The target was a DUF6197 family protein from Streptomyces.

Target sequence: MTPEEILNSAADIIRRDGWYQGDNDNGDSSRGPVCLMGAIGRACTGNSRASIVDTMGDFEPGWEAAGDAVQRVVATIGTDYVGNWNDRRERTAEDVLLTLKKAAND

Starting nanobody, numbered sequentially rather than by an antibody scheme: QVQLVESGGGSVQAGGSLRLSCVASGDTSSIYAMGWFRQAPGKEREGVAALITEDGRTYYADSVKGRFTVSLDNAKNTVYLQMNSLKPEDTALYYCAALAVRGDYSSYFNFIIYWGQGTQVTVSA

Modelled complex:
């Protein structure tokens, strides 16, 4: 998957499964509501709680492409603390979907 | 934010050696892994070597195993790539990368990758 495909898939996952503030998901790592970072994890692995360490055994394209996808989000929101941004009280699912769309289009 | 500055690139004859360095600065406390990628003209960027900072595990691309060694000096926040027995096909722009975990969920898919600007390595036949 390219970074663009990952970000578009993460948006589709939020539309399908719902948006969550808190941990990467609400306790259902494969189908429950997810935060922004959890959506990227589910898009890459099917599991919103997958560790990056689990993907470092060799230089698989998913590891690098996932990193680049997250960096596009960082550039869009202006902070590398993506979880804190997701969890702000005023944040909405619409904000997150717009962010993913902007990051996917560069 | 993390900044990465590579150095040590240059031109060398086939069979020669070079040592690349990458100094990390900024918010380095959450760096989980550091490594080296390379991109030759007309090719996709590829992984070369990586090191997990916490336990020292290393990973190498098959094309460089036995010739390249990645190492870390924690006191200097510096990762090295020792490149021996260099071949013309090793010619590329070499990028340092750092993988940082952000937030309270260090075991989850909450990571940021930072890239250096690259250092050129040219190996003449």
């Amino acid at each position: 998957m390219t970074p663009e495909e990952i970000l578009n898939s993460a948006a589709d996952i939020i539309r399908r499964d719902g948006w969550y503030q808190g941990d990467n998901d609400n306790g259902d790592s494969s189908r429950g509501p997810v935060c922004l970072m959890g959506a990227i994890g589910r898009a890459c692995t099917g599991n919103s709680r997958a560790s990056i360490v689990d993907t470092m055994g060799d230089f698989e394209p998913g590891w690098e492409a996932a990193g680049d996808a997250v960096q596009r989000v960082v550039a869009t929101i202006g902070t590398d603390y993506v979880g804190n941004w997701n969890d702000r009280r005023e944040r909405t699912a619409e904000d997150v979907l717009l962010t993913l769309k902007k990051a996917a289009n560069d | 934010q993390v900044q990465l500055v590579e150095s040590g690139g240059g031109s060398v004859q086939a069979g020669g050696s070079l040592r690349l360095s990458c100094v990390a600065s900024g918010d380095t406390s959450s760096i989980y892994a550091m490594g080296w990628f390379r991109q030759a003209p007309g090719k996709e960027r590829e992984g070369v070597a990586a090191l997990i900072t916490e336990d020292g595990r290393t990973y190498y691309a098959d094309s460089v195993k036995g010739r390249f060694t990645v190492s870390l000096d924690n006191a200097k926040n510096t990762v090295y790539l020792q490149m021996n027995s260099l071949k013309p096909e090793d010619t590329a722009l070499y990028y340092c990368a750092a993988l940082a975990v952000r937030g309270d969920y260090s075991s989850y898919f909450n990571f940021i990758i930072y890239w250096g600007q690259g250092t050129q390595v040219t190996v003449s036949a």

All structures and binding changes described here were predicted by computation, and none was confirmed by measurement.

## Mutant 1: Y32L+Y59R

Y32L+Y59R replaced tyrosines in CDR1 and CDR2 of the starting design, the first baseline, whose contacts were unknown because it could not be placed reliably on the target. Binding after these mutations was predicted to fall. The mutant could not be placed either, leaving no structural explanation.

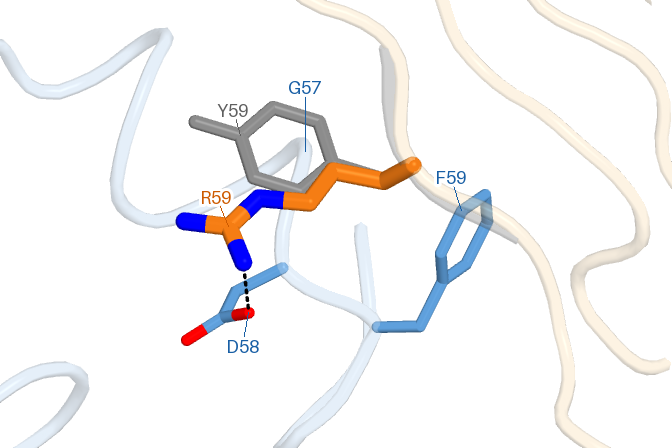
Y59R near target G57, D58 and F59, with the old binder laid onto the new pose (old side chain gray, new orange, target residues blue). Dashes in these pictures mark polar contacts in a single prediction; only those that persist from model to model count as bonds in the text.

## Mutant 2: A50S

A50S added a hydroxyl to a CDR2 alanine, again with no known contacts. The mutant was predicted to outperform the baseline and replaced it. A credible complex emerged, with S50 against target F59. That contact does not explain why a hydroxyl helped, and an effect on the binder's own shape was possible.

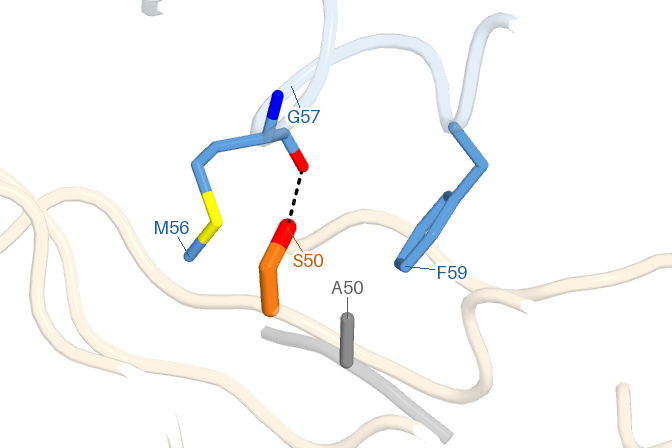
A50S with target M56, G57 and F59.

## Mutant 3: Y32H

Y32H changed a CDR1 tyrosine that rested on target V53. In this baseline it seemed unfavorable to predicted binding and was dropped. The binder's placement became uncertain again, perhaps because the smaller, more polar ring weakened a hydrophobic contact that this early interface depended on.

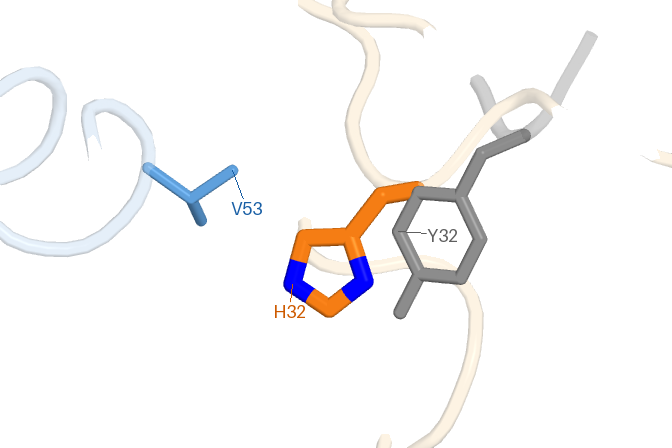
Y32H with target V53.

## Mutant 4: A97R+Y105S

A97R+Y105S altered CDR3, where A97 grazed target M56 and Y105 lay against target D87. By the model's reckoning, this was a much weaker binder than the baseline. No reliable complex remained. Crowding by a charged arginine or loss of the tyrosine ring could each have been responsible.

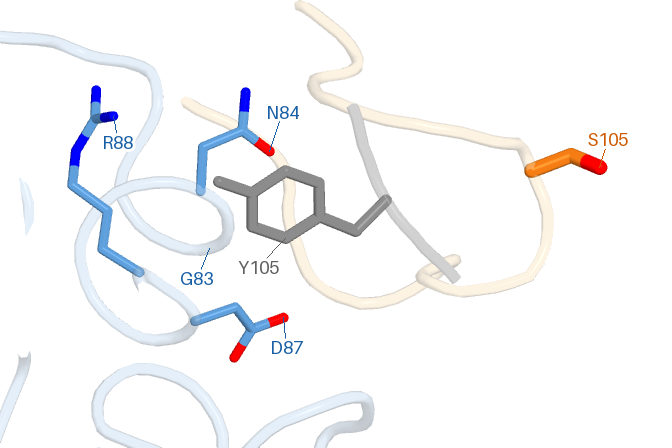
Y105S near target G83, N84, D87 and R88, with the mutant laid onto the earlier design's pose.

## Mutant 5: D104S+F109Y+F111W

D104S+F109Y+F111W also fell in CDR3. D104 brushed target N84, F109 had no consistent partner, and F111 sat on target I52 and V53. What the mutations did was boost predicted binding greatly, and all were carried forward.

S104 still only brushed N84, while Y109 reached target N24 and R49. W111 settled among target M37, S51, I52, W63, A66, G67 and V70. This largely hydrophobic pocket plausibly suited a broad indole, with the small A66 and G67 leaving room, although this mutant alone could not apportion credit. The gain came despite lost contacts from binder Y59, Y114 and W115 to target F59, D80 and D68, respectively.

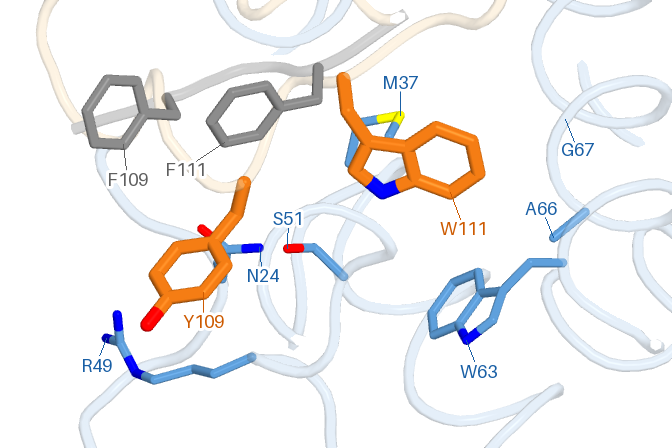
F111W and F109Y with target N24, M37, R49, S51, W63, A66 and G67.

## Mutant 6: I113A

I113A shortened a CDR3 residue that lay against target G67 and made a backbone hydrogen bond to target Q71. Predicted binding after the mutation was sharply reduced. A113 kept the hydrogen bond but touched target W63 instead of G67, and binder Y59 regained target F59. The loss probably came from the side chain: glycine leaves a hollow on a helix that isoleucine can cover better than alanine.

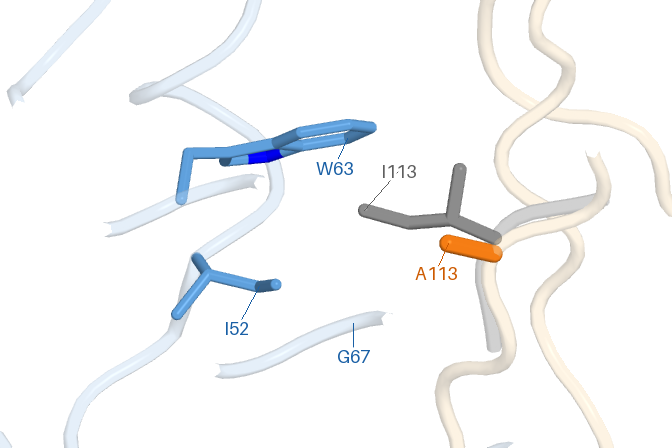
I113A with target I52, W63 and G67.

## Mutant 7: W111F

W111F restored phenylalanine where tryptophan had filled the pocket between target M37, W63 and V70. The mutant was predicted to underperform the baseline. F111 touched only target I52 and V53, and binder Y109 lost target R49. New binder contacts with target M56 and F59 did not compensate. This single reversal showed that W111 contributed to the earlier gain, probably by filling the pocket more completely.

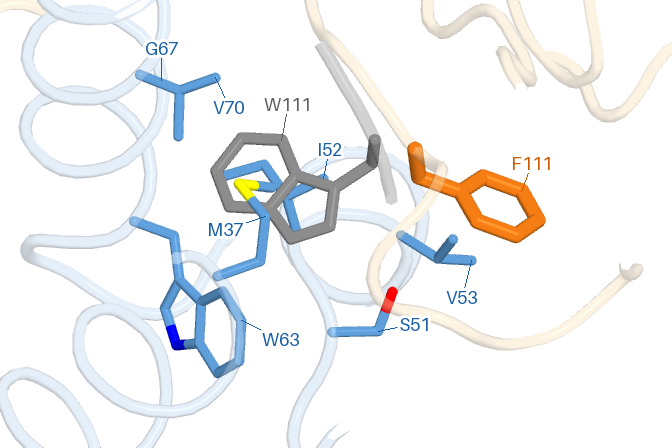
W111F with target M37, S51, I52, V53, W63, G67 and V70.

## Mutant 8: W111F+I112Y

W111F+I112Y combined the same change to the pocket residue with replacement of I112, which lay along target V70, Q71, V74 and D80. The pair appeared highly unfavorable to predicted binding. The complex could no longer be modelled with confidence. Since W111F alone had cost less, tyrosine probably added to the damage, perhaps fitting poorly where a compact aliphatic side chain had met the helix.

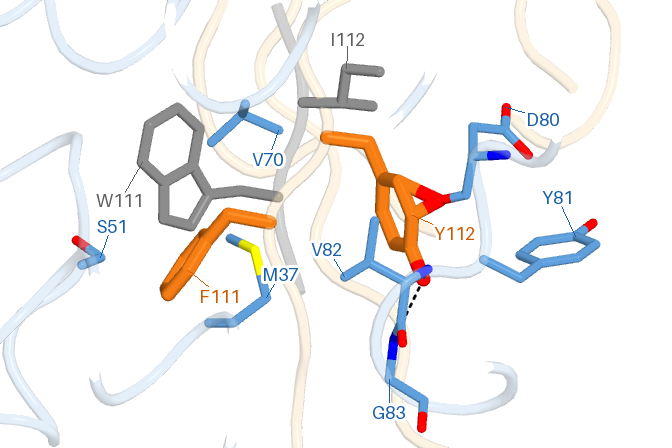
W111F and I112Y with target M37, S51, V70, D80, Y81, V82 and G83.

## Mutant 9: G103Y+W111H

G103Y+W111H changed a CDR3 glycine that skimmed target Y81 and N84, along with the pocket tryptophan. The model rated this a weaker binder than the baseline.

Y103 made no firmer contact than glycine, and H111 reached only target I52 and V53. The binder shifted, and its Y109 lost target N24 and R49. Gains elsewhere, including a salt bridge from binder R45 to target D68, fell short. Like phenylalanine, histidine was probably too small for the pocket, though the effect of G103Y was not separated.

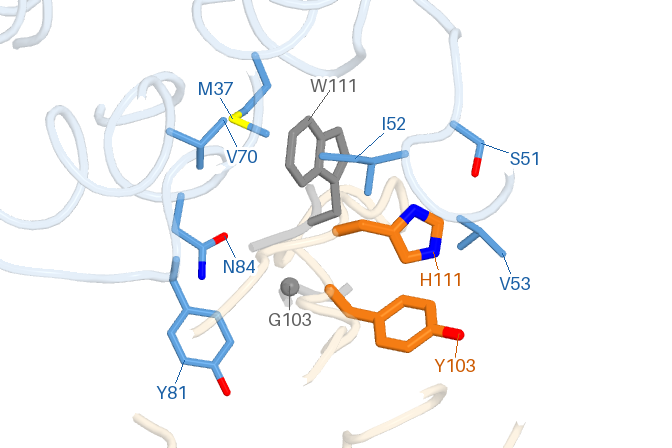
W111H and G103Y with target M37, S51, I52, V53, V70, Y81 and N84.

## Mutant 10: N110L+W111Q

N110L+W111Q replaced the pocket tryptophan and its neighbor N110, which lightly touched target M37 and the stretch from D80 to G83. The effect was a large drop in predicted binding. L110 leaned on M37, Q111 hydrogen-bonded to target S51, and binder Y32 lost target V53. A polar bond was probably poor compensation for burying an indole, and N110L may have added its own cost.

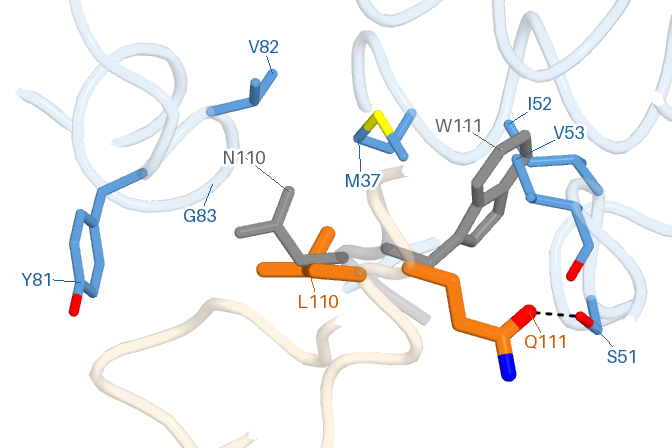
W111Q and N110L with target M37, S51, I52, V53, Y81, V82 and G83.

## Mutant 11: A97M

A97M lengthened a CDR3 residue that now had no lasting contact with the target. Binding after the mutation was predicted to improve, making this the baseline. M97 just reached target F59, while binder D27 came near the like-charged target D80. A flexible, uncharged side chain may have filled space beside the aromatic ring, but so light a contact explains the gain only partly.

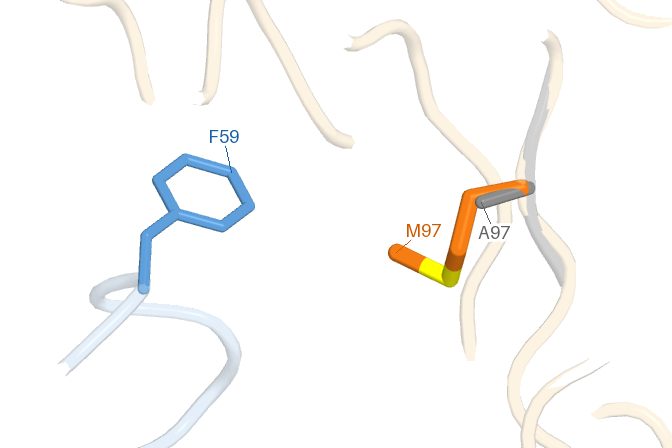
A97M with target F59.

## Mutant 12: G103D

G103D put a negative charge on the residue that skimmed target Y81 and N84. The mutant was predicted to perform much like the baseline and was not kept. D103 had no stable partner, and binder L99 lost target V53. As tyrosine had also found little to hold here, the position probably lay at the interface's margin.

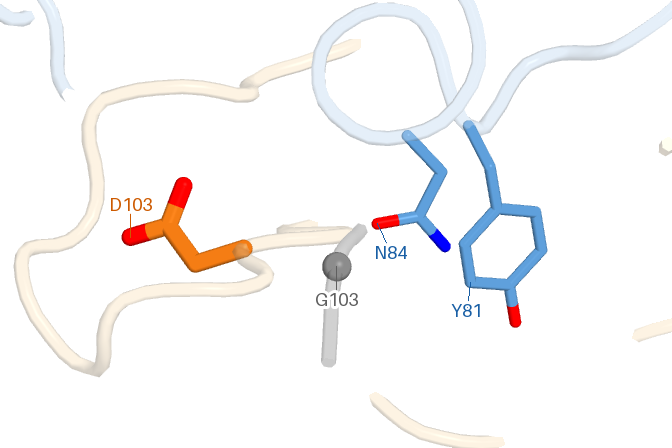
G103D with target Y81 and N84.

## Mutant 13: Y108W+Y109S+N110L

Y108W+Y109S+N110L rewrote the middle of CDR3. Y108 touched target V53 and made a backbone hydrogen bond to target S51, Y109 rested on target N24, and N110 grazed target M37 and G83. The combination seemed very unfavorable to predicted binding. No dependable placement survived. Changing the whole segment may have disturbed how the loop presented W111, but no single mutation could be blamed.

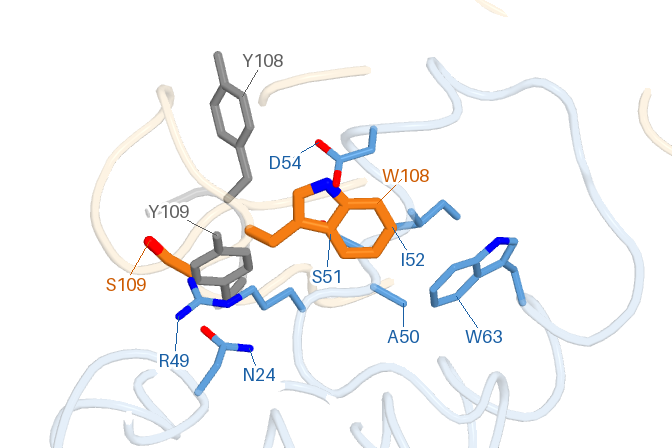
Y109S and Y108W near target N24, R49, A50, S51, I52, D54 and W63, with the mutant laid onto the earlier design's pose.

## Mutant 14: Y32H+A100V

Y32H+A100V revisited the CDR1 tyrosine on target V53 and enlarged a CDR3 alanine with no regular target contact. By the model's estimate this was a stronger binder than the baseline, and both mutations were carried forward.

H32 kept V53, and V100 still had no partner. Elsewhere, binder N110 gained a hydrogen bond to the backbone of target D80, and binder Y114 met target Q71, suggesting a subtle reseating of CDR3. Y32H had scored poorly on its own in an earlier baseline, so either valine or the changed interface may have made the difference.

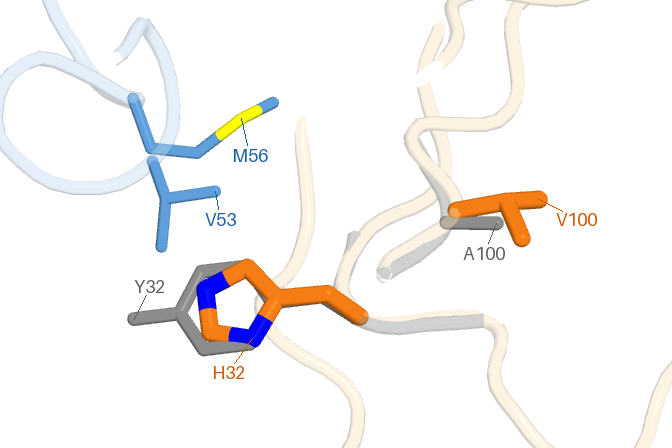
Y32H and A100V with target V53 and M56.

## Mutant 15: A33L+Y108M+I112F

A33L+Y108M+I112F changed A33 in CDR1, which had no steady partner; Y108, which met target S51 and V53; and I112, which lay on target V70, Q71 and D80. Together they greatly reduced predicted binding.

L33 found no partner, and M108 touched S51 without the hydrogen bond or the V53 contact. F112 spread to target M37, V74 and V82 but lost Q71. Binder H32 lost V53, and binder N110 lost its hydrogen bonds to the target backbone at D80 and V82. An aromatic at 112 may have displaced its neighbors, though the other mutations could also have been responsible.

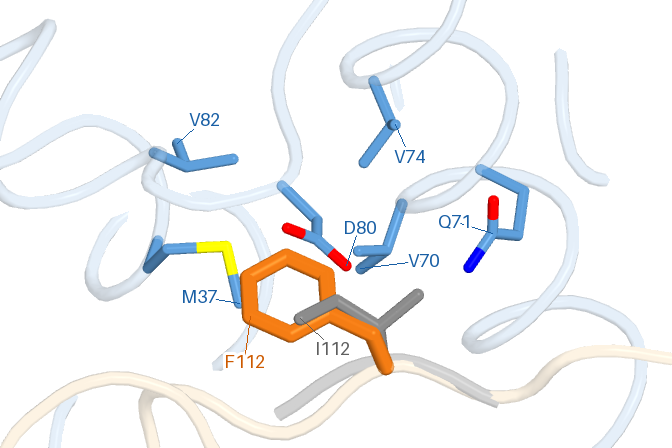
I112F with target M37, V70, Q71, V74, D80 and V82.

## Mutant 16: S106T

S106T added a methyl group to a CDR3 serine in glancing contact with target D23 and N24. Predicted binding was essentially unchanged, and the baseline stayed. T106 made no persistent contact, suggesting that the serine's contacts had contributed little.

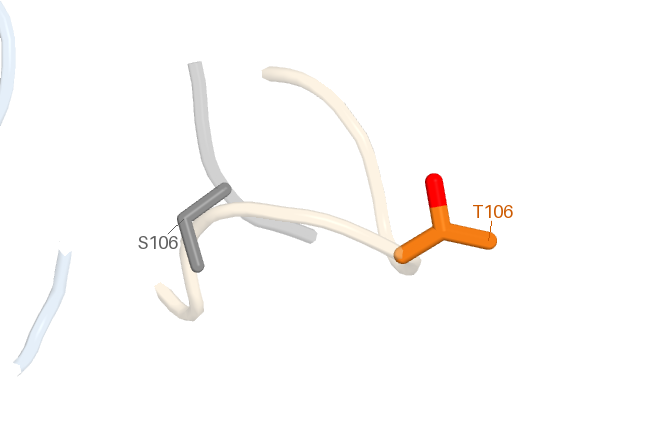
S106T with the old binder laid onto the new pose, and no target residue close enough to draw.

## Mutant 17: S50G+L99F

S50G+L99F changed S50, by now without a steady partner, and CDR3's L99, which lay across target I52, V53 and M56. The mutant was predicted to match the baseline and was not adopted. G50 brushed M56, F99 kept only V53, and binder H32 lost V53. Binder F37 and Y59 picked up target M56 and T55, respectively, so gains and losses may have cancelled.

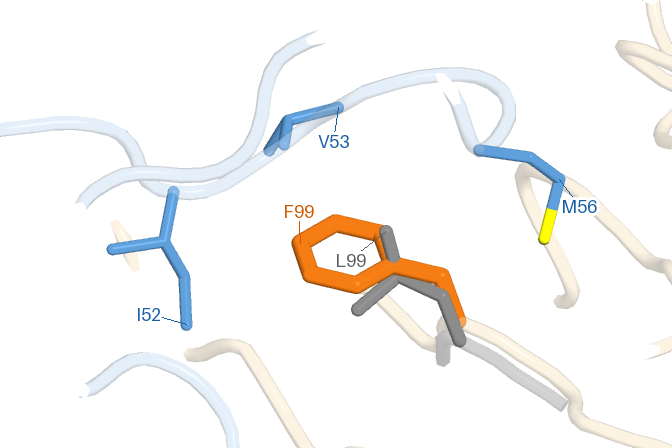
L99F with target I52, V53 and M56.

## What the predictions favor

The best design was mutant 14, carrying Y32H+A50S+A97M+A100V+D104S+F109Y+F111W. It had a confidently modelled interface and was predicted to bind far better than the start.

Final sequence: QVQLVESGGGSVQAGGSLRLSCVASGDTSSIHAMGWFRQAPGKEREGVASLITEDGRTYYADSVKGRFTVSLDNAKNTVYLQMNSLKPEDTALYYCMALVVRGSYSSYYNWIIYWGQGTQVTVSA

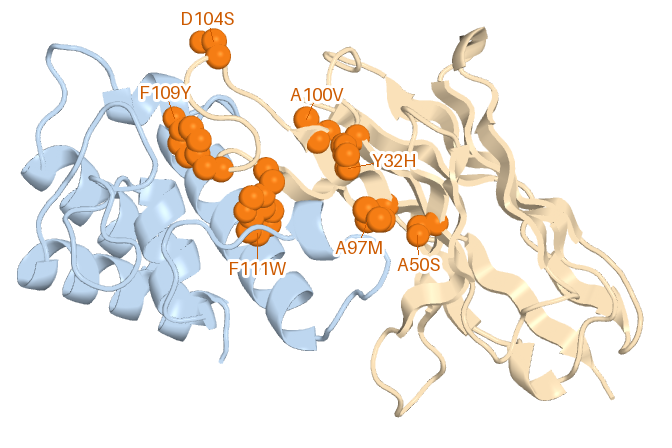
The final complex, with the target pale blue, the binder pale orange and side chains that differ from the start shown as orange spheres.

The predictions favored an interface carried by CDR3 residues 108 to 114. The clearest preferences, each tested alone, were tryptophan at 111, in the pocket lined by target M37, I52, W63, A66, G67 and V70, and isoleucine over alanine at 113, beside target G67. The favored design also had a compact aliphatic I112 on target V70 and Q71, Y108 at target S51 and V53, and Y109 against target N24, C35, M37 and G83. Its polar N110 hydrogen-bonded to the target backbone at D80, V82 and G83. These choices were supported only by combined mutations.

Around that core, methionine was favored over alanine at 97, beside target F59, while binder H32 and L99 covered target V53. Binder R45 and R102 formed salt bridges with target E64 and D80, respectively, though neither was varied. Positions 103 and 106 each tolerated a modest substitution.

The predictions argued against smaller side chains at 111 or 113 and, less directly, against aromatics at 112, leucine at 110 and wholesale changes to residues 108 to 110.